# Fitting a nanobody to an F420 reductase

How can a binder cover greasy side chains while satisfying the charged and polar groups scattered among them? This site on the NADPH-dependent F420 reductase from Arsenicicoccus mixes both kinds of chemistry across helices and loops. None of these binders was made or assayed, so all structures and binding effects are predictions.

Target sequence: MKAWNAVGSGTFADRALPAGHPDRLAIPIAGDDPRAKEVAATLMDDSGFDAVDAGSIADSWRQQPGSPAYCTELTAAELPAALESAQRERLPKRRDFAAAILNERMEDPAAGLDSDYAVRLSRMIYM

Starting nanobody: QVQLQESGGGLVQAGGSLRLSCAASRSLSFNFAMNWYRQPPGMQRELVATITDDDITNYADSVKGRFTISRDRARNTVYLQMNSLKPEDTGVYYCNAALEGYYDSEYLQYWGQGTQVTVSS

The two are predicted to dock like this:
């Protein structure tokens, strides 16, 4: 089951919101066991996030690095469209572009890599 | 350039303990997993332990219950406590940092120089 891969640890810590909040972020859950997905959804809700059913493990490529749903901080209203729009053949190149830019950011001693930078970059390249 | 430096290796008798340290030259708190690998003599490098940015740990079956990975975020240091050492634990131990989700990329991975661990019978 894939769940937390699409959200950075900084997003998790800083972005929790109560149920019903219009800006509450959503996390995609891909898996083949419906009971495990229900447990994961409950844990996400308890943690301040909505859960969106993202299909089977076979569909989980839609939330991998390079996809519109990865590290883009979307709500439950936005996330299904992002998952649907993913193009499997484009993920490796988009991931490699993002990785190169993030690496350059890490090499700059005057800068650093933070969640906001990564999210803005991901939105520009992956969406 | 991010640099990783291992220390704490040495010669120890079977049943003994060692604690390895890996100091990073800067903070790697944004979504980096820290890993310990080892390379036994004449063999390929193998993953021993992982600690994710969320402090979730995973271990190779051969070291479960004997090795513990931990980190001190204030010192940018990751540790590997190795107890009940066996001759088969002999090898060069490498610290590795990798950005989660980008393991296949040539970017955003960093390796230490390694530290020798020798466990005598």
């Amino acid at each position: 089951m894939k769940a937390w891969n699409a959200v950075g640890s900084g997003t998790f810590a800083d972005r929790a919101l109560p149920a019903g909040h219009p800006d509450r972020l959503a996390i995609p859950i891909a898996g083949d066991d419906p009971r495990a997905k229900e447990v994961a959804a409950t844990l996400m809700d308890d943690s301040g996030f909505d859960a969106v059913d993202a299909g089977s493990i076979a569909d989980s490529w839609r939330q991998q690095p390079g996809s519109p749903a990865y590290c883009t901080e979307l709500t439950a209203a936005e996330l299904p469209a992002a998952l649907e729009s993913a193009q499997r053949e484009r993920l490796p190149k988009r991931r490699d572009f993002a990785a190169a830019i993030l690496n350059e950011r890490m090499e700059d001693p005057a800068a650093g890599l933070d969640s906001d930078y990564a999210v803005r970059l991901s939105r520009m390249i992956y969406m | 350039q991010v640099q990783l430096q291992e220390s704490g290796g040495g010669l120890v008798q079977a049943g003994g303990s060692l604690r390895l340290s890996c100091a990073a030259s800067r903070s790697l708190s944004f979504n980096f997993a820290m890993n310990w690998y080892r390379q036994p003599p004449g063999m390929q490098r193998e993953l021993v332990a992982t600690i994710t940015d969320d402090d979730i740990t995973n271990y190779a079956d051969s070291v479960k219950g004997r090795f513990t990975i931990s980190r001190d975020r204030a010192r940018n240091t990751v540790y590997l406590q190795m107890n009940s050492l066996k001759p088969e634990d002999t090898g060069v131990y490498y610290c590795n940092a990798a950005l989660e989700g980008y393991y296949d990329s040539e970017y955003l991975q960093y390796w230490g120089q390694g530290t020798q661990v020798t466990v005598s019978s």

Numbering is sequential along each chain, not by an antibody scheme. In the nanobody's first binding loop, CDR1, Phe30 lies against target Leu113, Asp114, Ser115 and Ala118, and Phe32 against target Met106. CDR2 reaches target Ser9, while CDR3 follows the target helix bearing Arg95, Ala99 and Asn103. This design is the first running best.

## Design 1

Problem: What does F32Y+D54S, in CDR1 and CDR2, do to the complex?

Solution: It is predicted to destabilize it severely, leaving no reliable pose. Binder Phe32 rests on target Met106, whereas binder Asp54 has no steady partner. The added hydroxyl may suit that nonpolar contact poorly, although the substitutions are not separated.

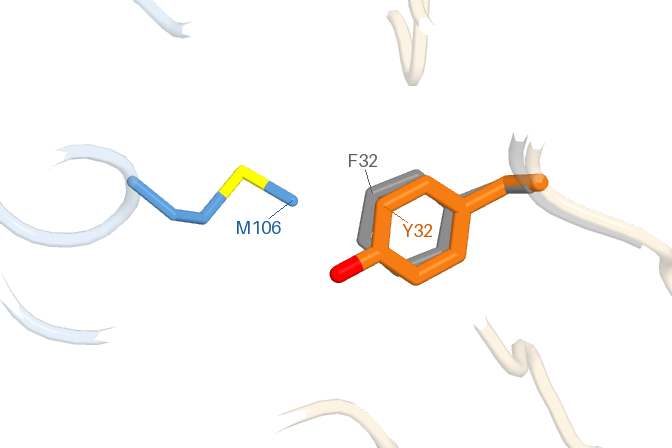
F32Y beside target Met106, with the old side chain gray, the new one orange and target residues blue. Each close-up shows one of several predicted models, with close polar atoms joined by dashes; the text goes by what most predictions agree on, which may be fewer bonds.

## Design 2

Problem: How does F32D+L99N+Y102K, making CDR1 and CDR3 more polar, fare?

Solution: Predicted binding is greatly reduced, and the placement is uncertain. Charges replace binder Phe32, on target Met106, and binder Tyr102, which lies against target Arg95 and Ala99 and hydrogen-bonds to Tyr126. Burying charge there is probably costly. Binder Leu99 has only a glancing contact with target Leu102 to lose.

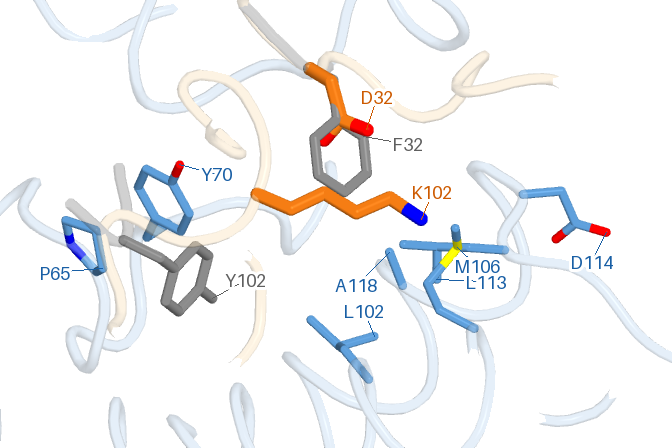
Y102K+F32D overlaid on the earlier pose, with target Tyr70, Leu102 and Met106.

## Design 3

Problem: What follows from G101P+S105T+Y107A+L108F, all in CDR3?

Solution: Predicted binding drops sharply, with no dependable pose. In the running best, Tyr107 and Leu108 cover target Ala99 and Asn103, while binder Gly101 and Ser105 merely graze the surface. Proline may restrict the loop, or phenylalanine crowd the helix.

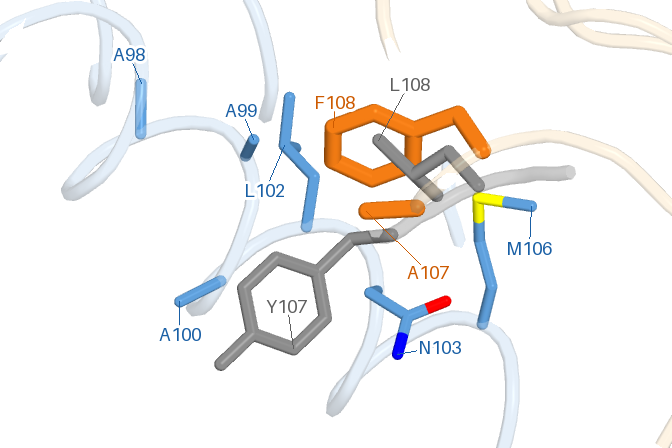
L108F+Y107A with target Ala99, Leu102 and Asn103.

## Design 4

Problem: How does the complex respond to F32M+D54S+Y102K+L108M, spanning all three loops?

Solution: Strong destabilization is predicted, and no convincing arrangement emerges. Methionine keeps binder positions 32 and 108 nonpolar, but may not reproduce their fit against target Met106 and Leu102, respectively. Losing the binder's Tyr102 ring could equally be responsible.

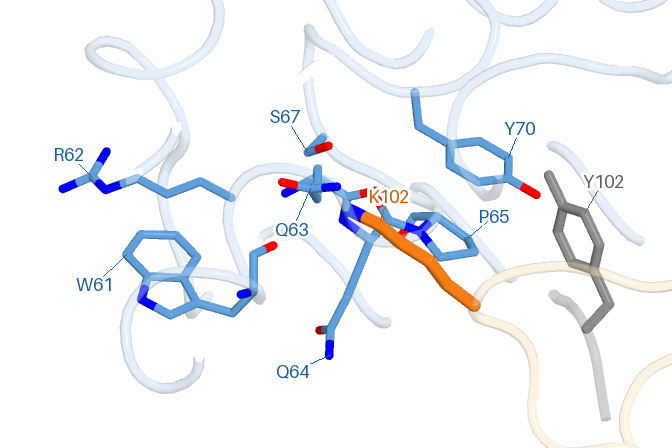
Y102K superimposed on the earlier pose, with target Trp61, Pro65 and Tyr70.

## Design 5

Problem: What happens when F30Y+L108G adds a hydroxyl to CDR1 and removes a CDR3 side chain?

Solution: Predicted binding is essentially unchanged, so the start remains the running best. Binder Tyr30 keeps phenylalanine's partners. Gly108 gives up leucine's packing and the backbone hydrogen bond to target Asn103. Binder Leu99, Tyr102 and Tyr110 gain packing on target Leu102, Tyr70 and Met106, respectively, which may compensate.

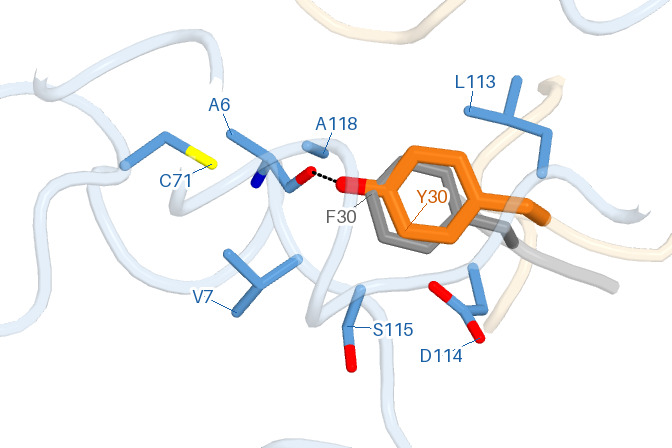
F30Y with target Leu113, Asp114, Ser115 and Ala118.

## Design 6

Problem: What is the effect of D54G+N58A+Y103E+Q109R, in CDR2 and CDR3?

Solution: Predicted binding is improved, and all four substitutions enter the running best. None of these positions holds a lasting target contact before or after, so the contacts do not explain the gain.

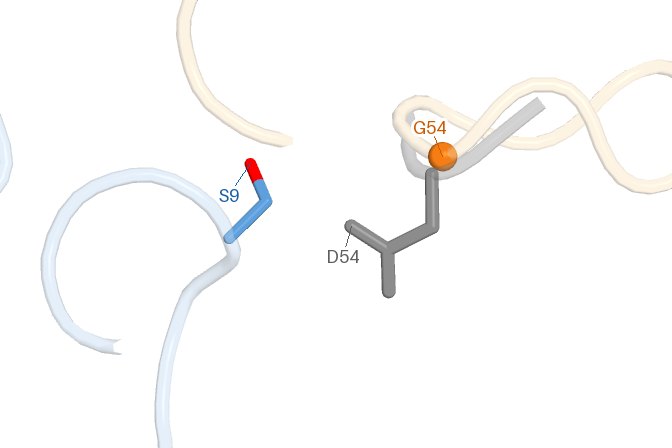
D54G with target Ser9.

## Design 7

Problem: Where does reworking CDR3 with D104E+E106P+Y107G lead?

Solution: It is predicted to stabilize the complex and is carried forward. Binder Tyr107's packing on target Ala99, Ala100 and Asn103 gives way to a hydrogen bond from the Gly107 backbone to Asn103. Binder Leu108 loses its own bond to that residue, and Leu99 gains target Leu113. Binder Glu104, like the aspartate, only brushes target Arg95. Pro106 has no steady partner but may help glycine shape a turn.

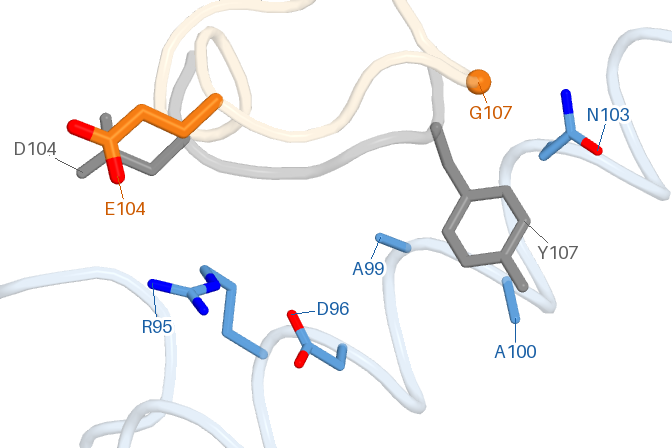
Y107G+D104E with target Arg95, Ala99 and Asn103.

## Design 8

Problem: What comes of S27F+N31Q+E100H+Y110H, in CDR1 and CDR3?

Solution: Predicted binding is much reduced, and the pose is unresolved. Beforehand, the backbone of binder Glu100 hydrogen-bonds to target Tyr70, and the other three residues touch the target lightly. Larger side chains may crowd these margins, but no single cause stands out.

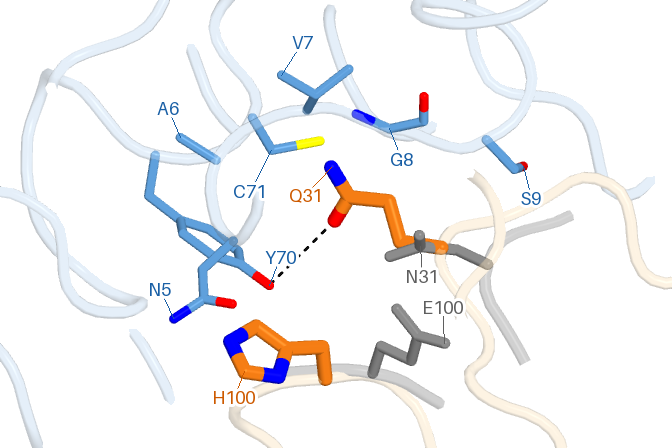
N31Q+E100H with target Ser9, Tyr70 and Cys71.

## Design 9

Problem: What does L28F+L108G, enlarging a CDR1 residue and trimming CDR3, do?

Solution: The pair improves predicted binding and joins the running best. Binder Phe28 settles against target Met106, which leucine only skims; aromatic rings generally pair well with methionine's polarizable sulfur. Gly108 releases the helix, while binder Val2 gains packing and a backbone hydrogen bond with target Glu107, and binder Leu99 moves from target Leu113 to Leu102. Since L108G also appears in the neutral Design 5, Phe28 is a plausible contributor, though never isolated.

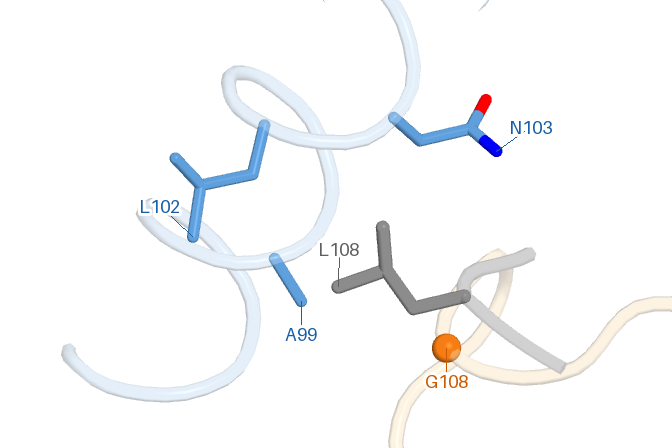
L108G with target Ala99, Leu102 and Asn103.

## Design 10

Problem: How does the site receive F32K+Y102R+G107N, which adds positive charge to CDR1 and CDR3?

Solution: The complex is predicted to be far less stable, without a trustworthy pose. Binder Phe32 covers target Met106, and binder Tyr102 by now nestles among target Pro65, Tyr70, Arg95, Ala98, Ala99, Leu102 and Tyr126. Flexible cations probably replace these rings poorly. Asparagine at 107 may also disturb the backbone bond to target Asn103.

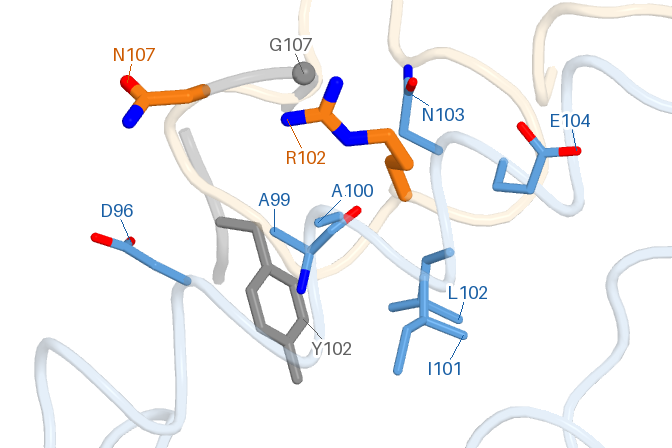
Y102R+G107N laid onto the earlier pose, with target Asp96, Ala99 and Asn103.

## Design 11

Problem: What about F28V+D53N+G101N, one substitution in each loop?

Solution: Predicted binding falls steeply. The nanobody shifts, with Val28 losing target Met106 and binder Asn53 losing a faint contact with target Ser9. Binder Asn101 gains packing and a hydrogen bond with target Tyr70, and binder Arg26 a salt bridge to target Glu107, but binder Val2 lets go of Met106 and Glu107. The new contacts apparently cannot repay those lost.

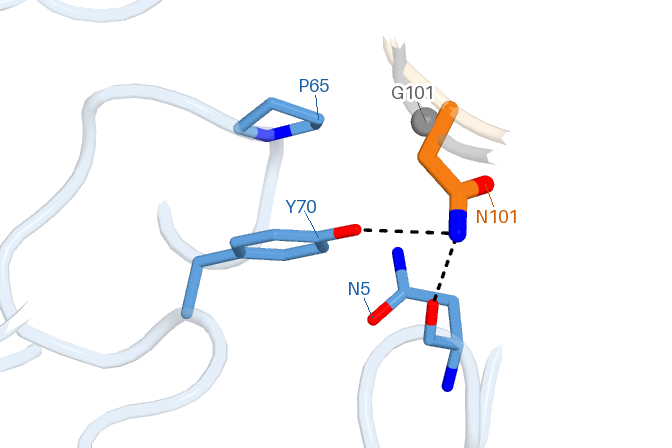
G101N with target Asn5, Pro65 and Tyr70.

## Design 12

Problem: How does R26I+Y102Q+G107D, in CDR1 and CDR3, compare with the running best?

Solution: It is predicted to destabilize the complex greatly, and cannot be placed reliably. Isoleucine cannot supply binder Arg26's hydrogen bonds to the target backbone at Met106, Asp108 and Ala111. Glutamine lacks binder Tyr102's broad ring, and aspartate may constrain the loop beside target Asn103. Any of these could matter.

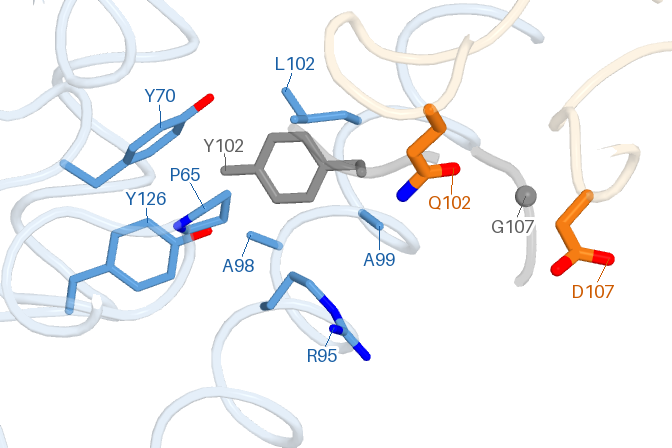
Y102Q+G107D overlaid on the earlier pose, with target Tyr70, Arg95 and Tyr126.

## Design 13

Problem: What results from G101M+E104D+G107Y+Y110H, which restores two original CDR3 residues?

Solution: A large reduction in binding is predicted. Binder Met101 gains target Tyr70 and Cys71, while binder His110 keeps a hydrogen bond to target Asn103. Binder Tyr107 trades its position's backbone bond for helix packing. Hydrogen bonds also disappear from binder Arg26 to target Asp108 and Ala111, though one forms to Glu107, and from binder Ser105 to target Arg95. The added bulk may displace these polar contacts.

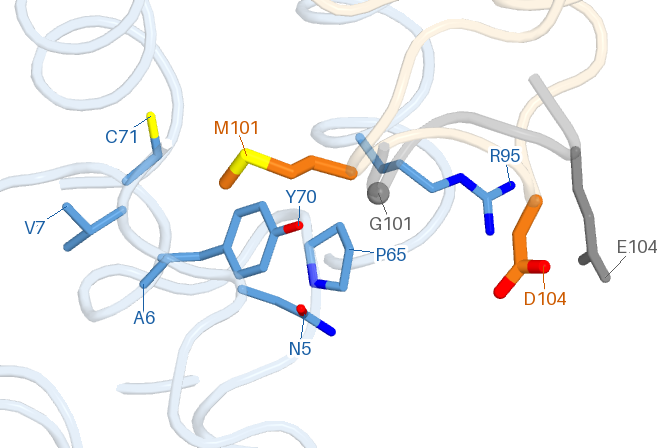
G101M+E104D with target Tyr70, Cys71 and Arg95.

## Design 14

Problem: What do the nonpolar replacements F30L+Y102F do in CDR1 and CDR3?

Solution: They sharply reduce predicted binding. Lacking the hydroxyl, binder Phe102 loses the hydrogen bond to target Tyr126, along with packing there and on Ala98 and Leu102. Binder Leu30 keeps target Leu113 and reaches Leu102, but leaves Asp114, Ser115 and Ala118. Hydrophobicity alone seems insufficient at one or both positions.

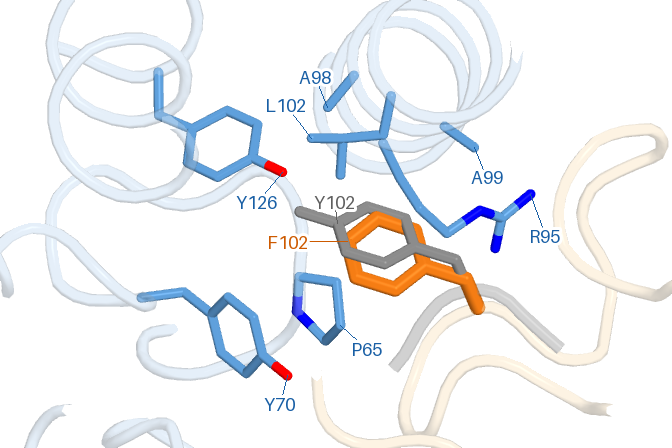
Y102F with target Pro65, Tyr70, Arg95 and Tyr126.

## Design 15

Problem: How does G101H+Y102R+Y110H, within CDR3, affect the complex?

Solution: Severe destabilization is predicted, with no credible pose. Arginine replaces binder Tyr102 beside target Arg95, where like charges may repel. Histidines add bulk at binder position 101, near target Tyr70, and replace binder Tyr110, a hydrogen-bond partner of target Asn103. Their separate effects are unknown.

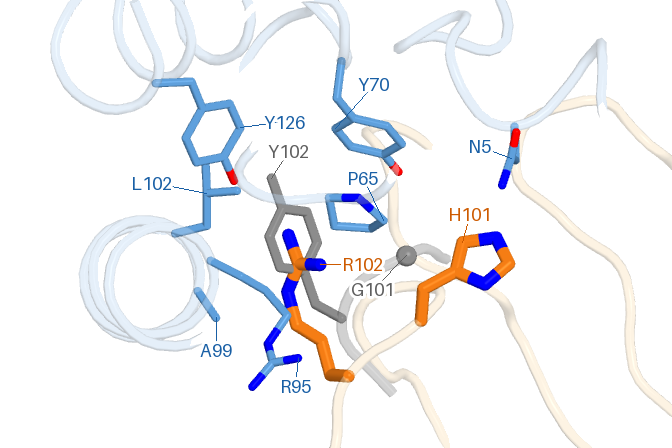
Y102R+G101H with target Pro65, Tyr70, Arg95 and Tyr126.

## What the predictions favor

Design 9 is the overall best, carrying L28F+D54G+N58A+Y103E+D104E+E106P+Y107G+L108G+Q109R. Its predicted binding is greatly improved over the start, with moderate confidence in the modelled interface.

Final nanobody: QVQLQESGGGLVQAGGSLRLSCAASRSFSFNFAMNWYRQPPGMQRELVATITDGDITAYADSVKGRFTISRDRARNTVYLQMNSLKPEDTGVYYCNAALEGYEESPGGRYWGQGTQVTVSS

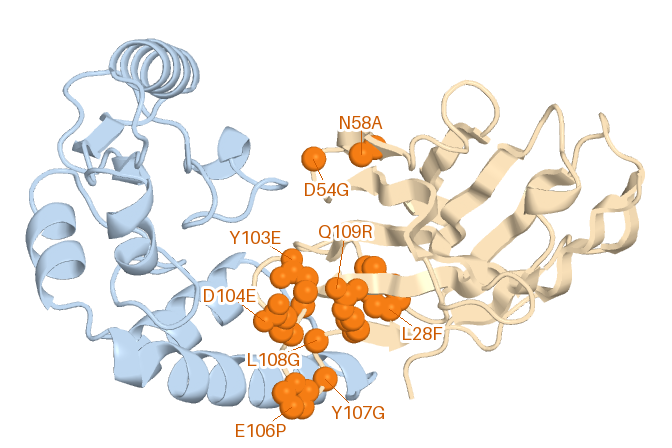
The final complex, with the target pale blue, the binder pale orange and side chains that differ from the start as orange spheres.

The predictions favor aromatic rings in CDR1: Phe28 and Phe32 against target Met106, and Phe30, or possibly tyrosine, over target Leu113 and Ala118. In CDR3 they favor Tyr102, whose ring packs broadly while its hydroxyl reaches target Tyr126, with binder Leu99 covering target Leu102.

Hydrogen bonds surround this packing, from binder Arg26 to the target backbone, Val2's backbone to target Glu107, Ser105 to target Arg95 and Asp96, and Gly107's backbone and Tyr110 to target Asn103. Glycine suits binder positions 101, 107 and 108 in the final loop.

Because substitutions always come in groups, these preferences are inferences. The predictions argue against exchanging Phe32 or Tyr102, whether for charges or for similar rings, and against enlarging Gly101, even when that adds contacts.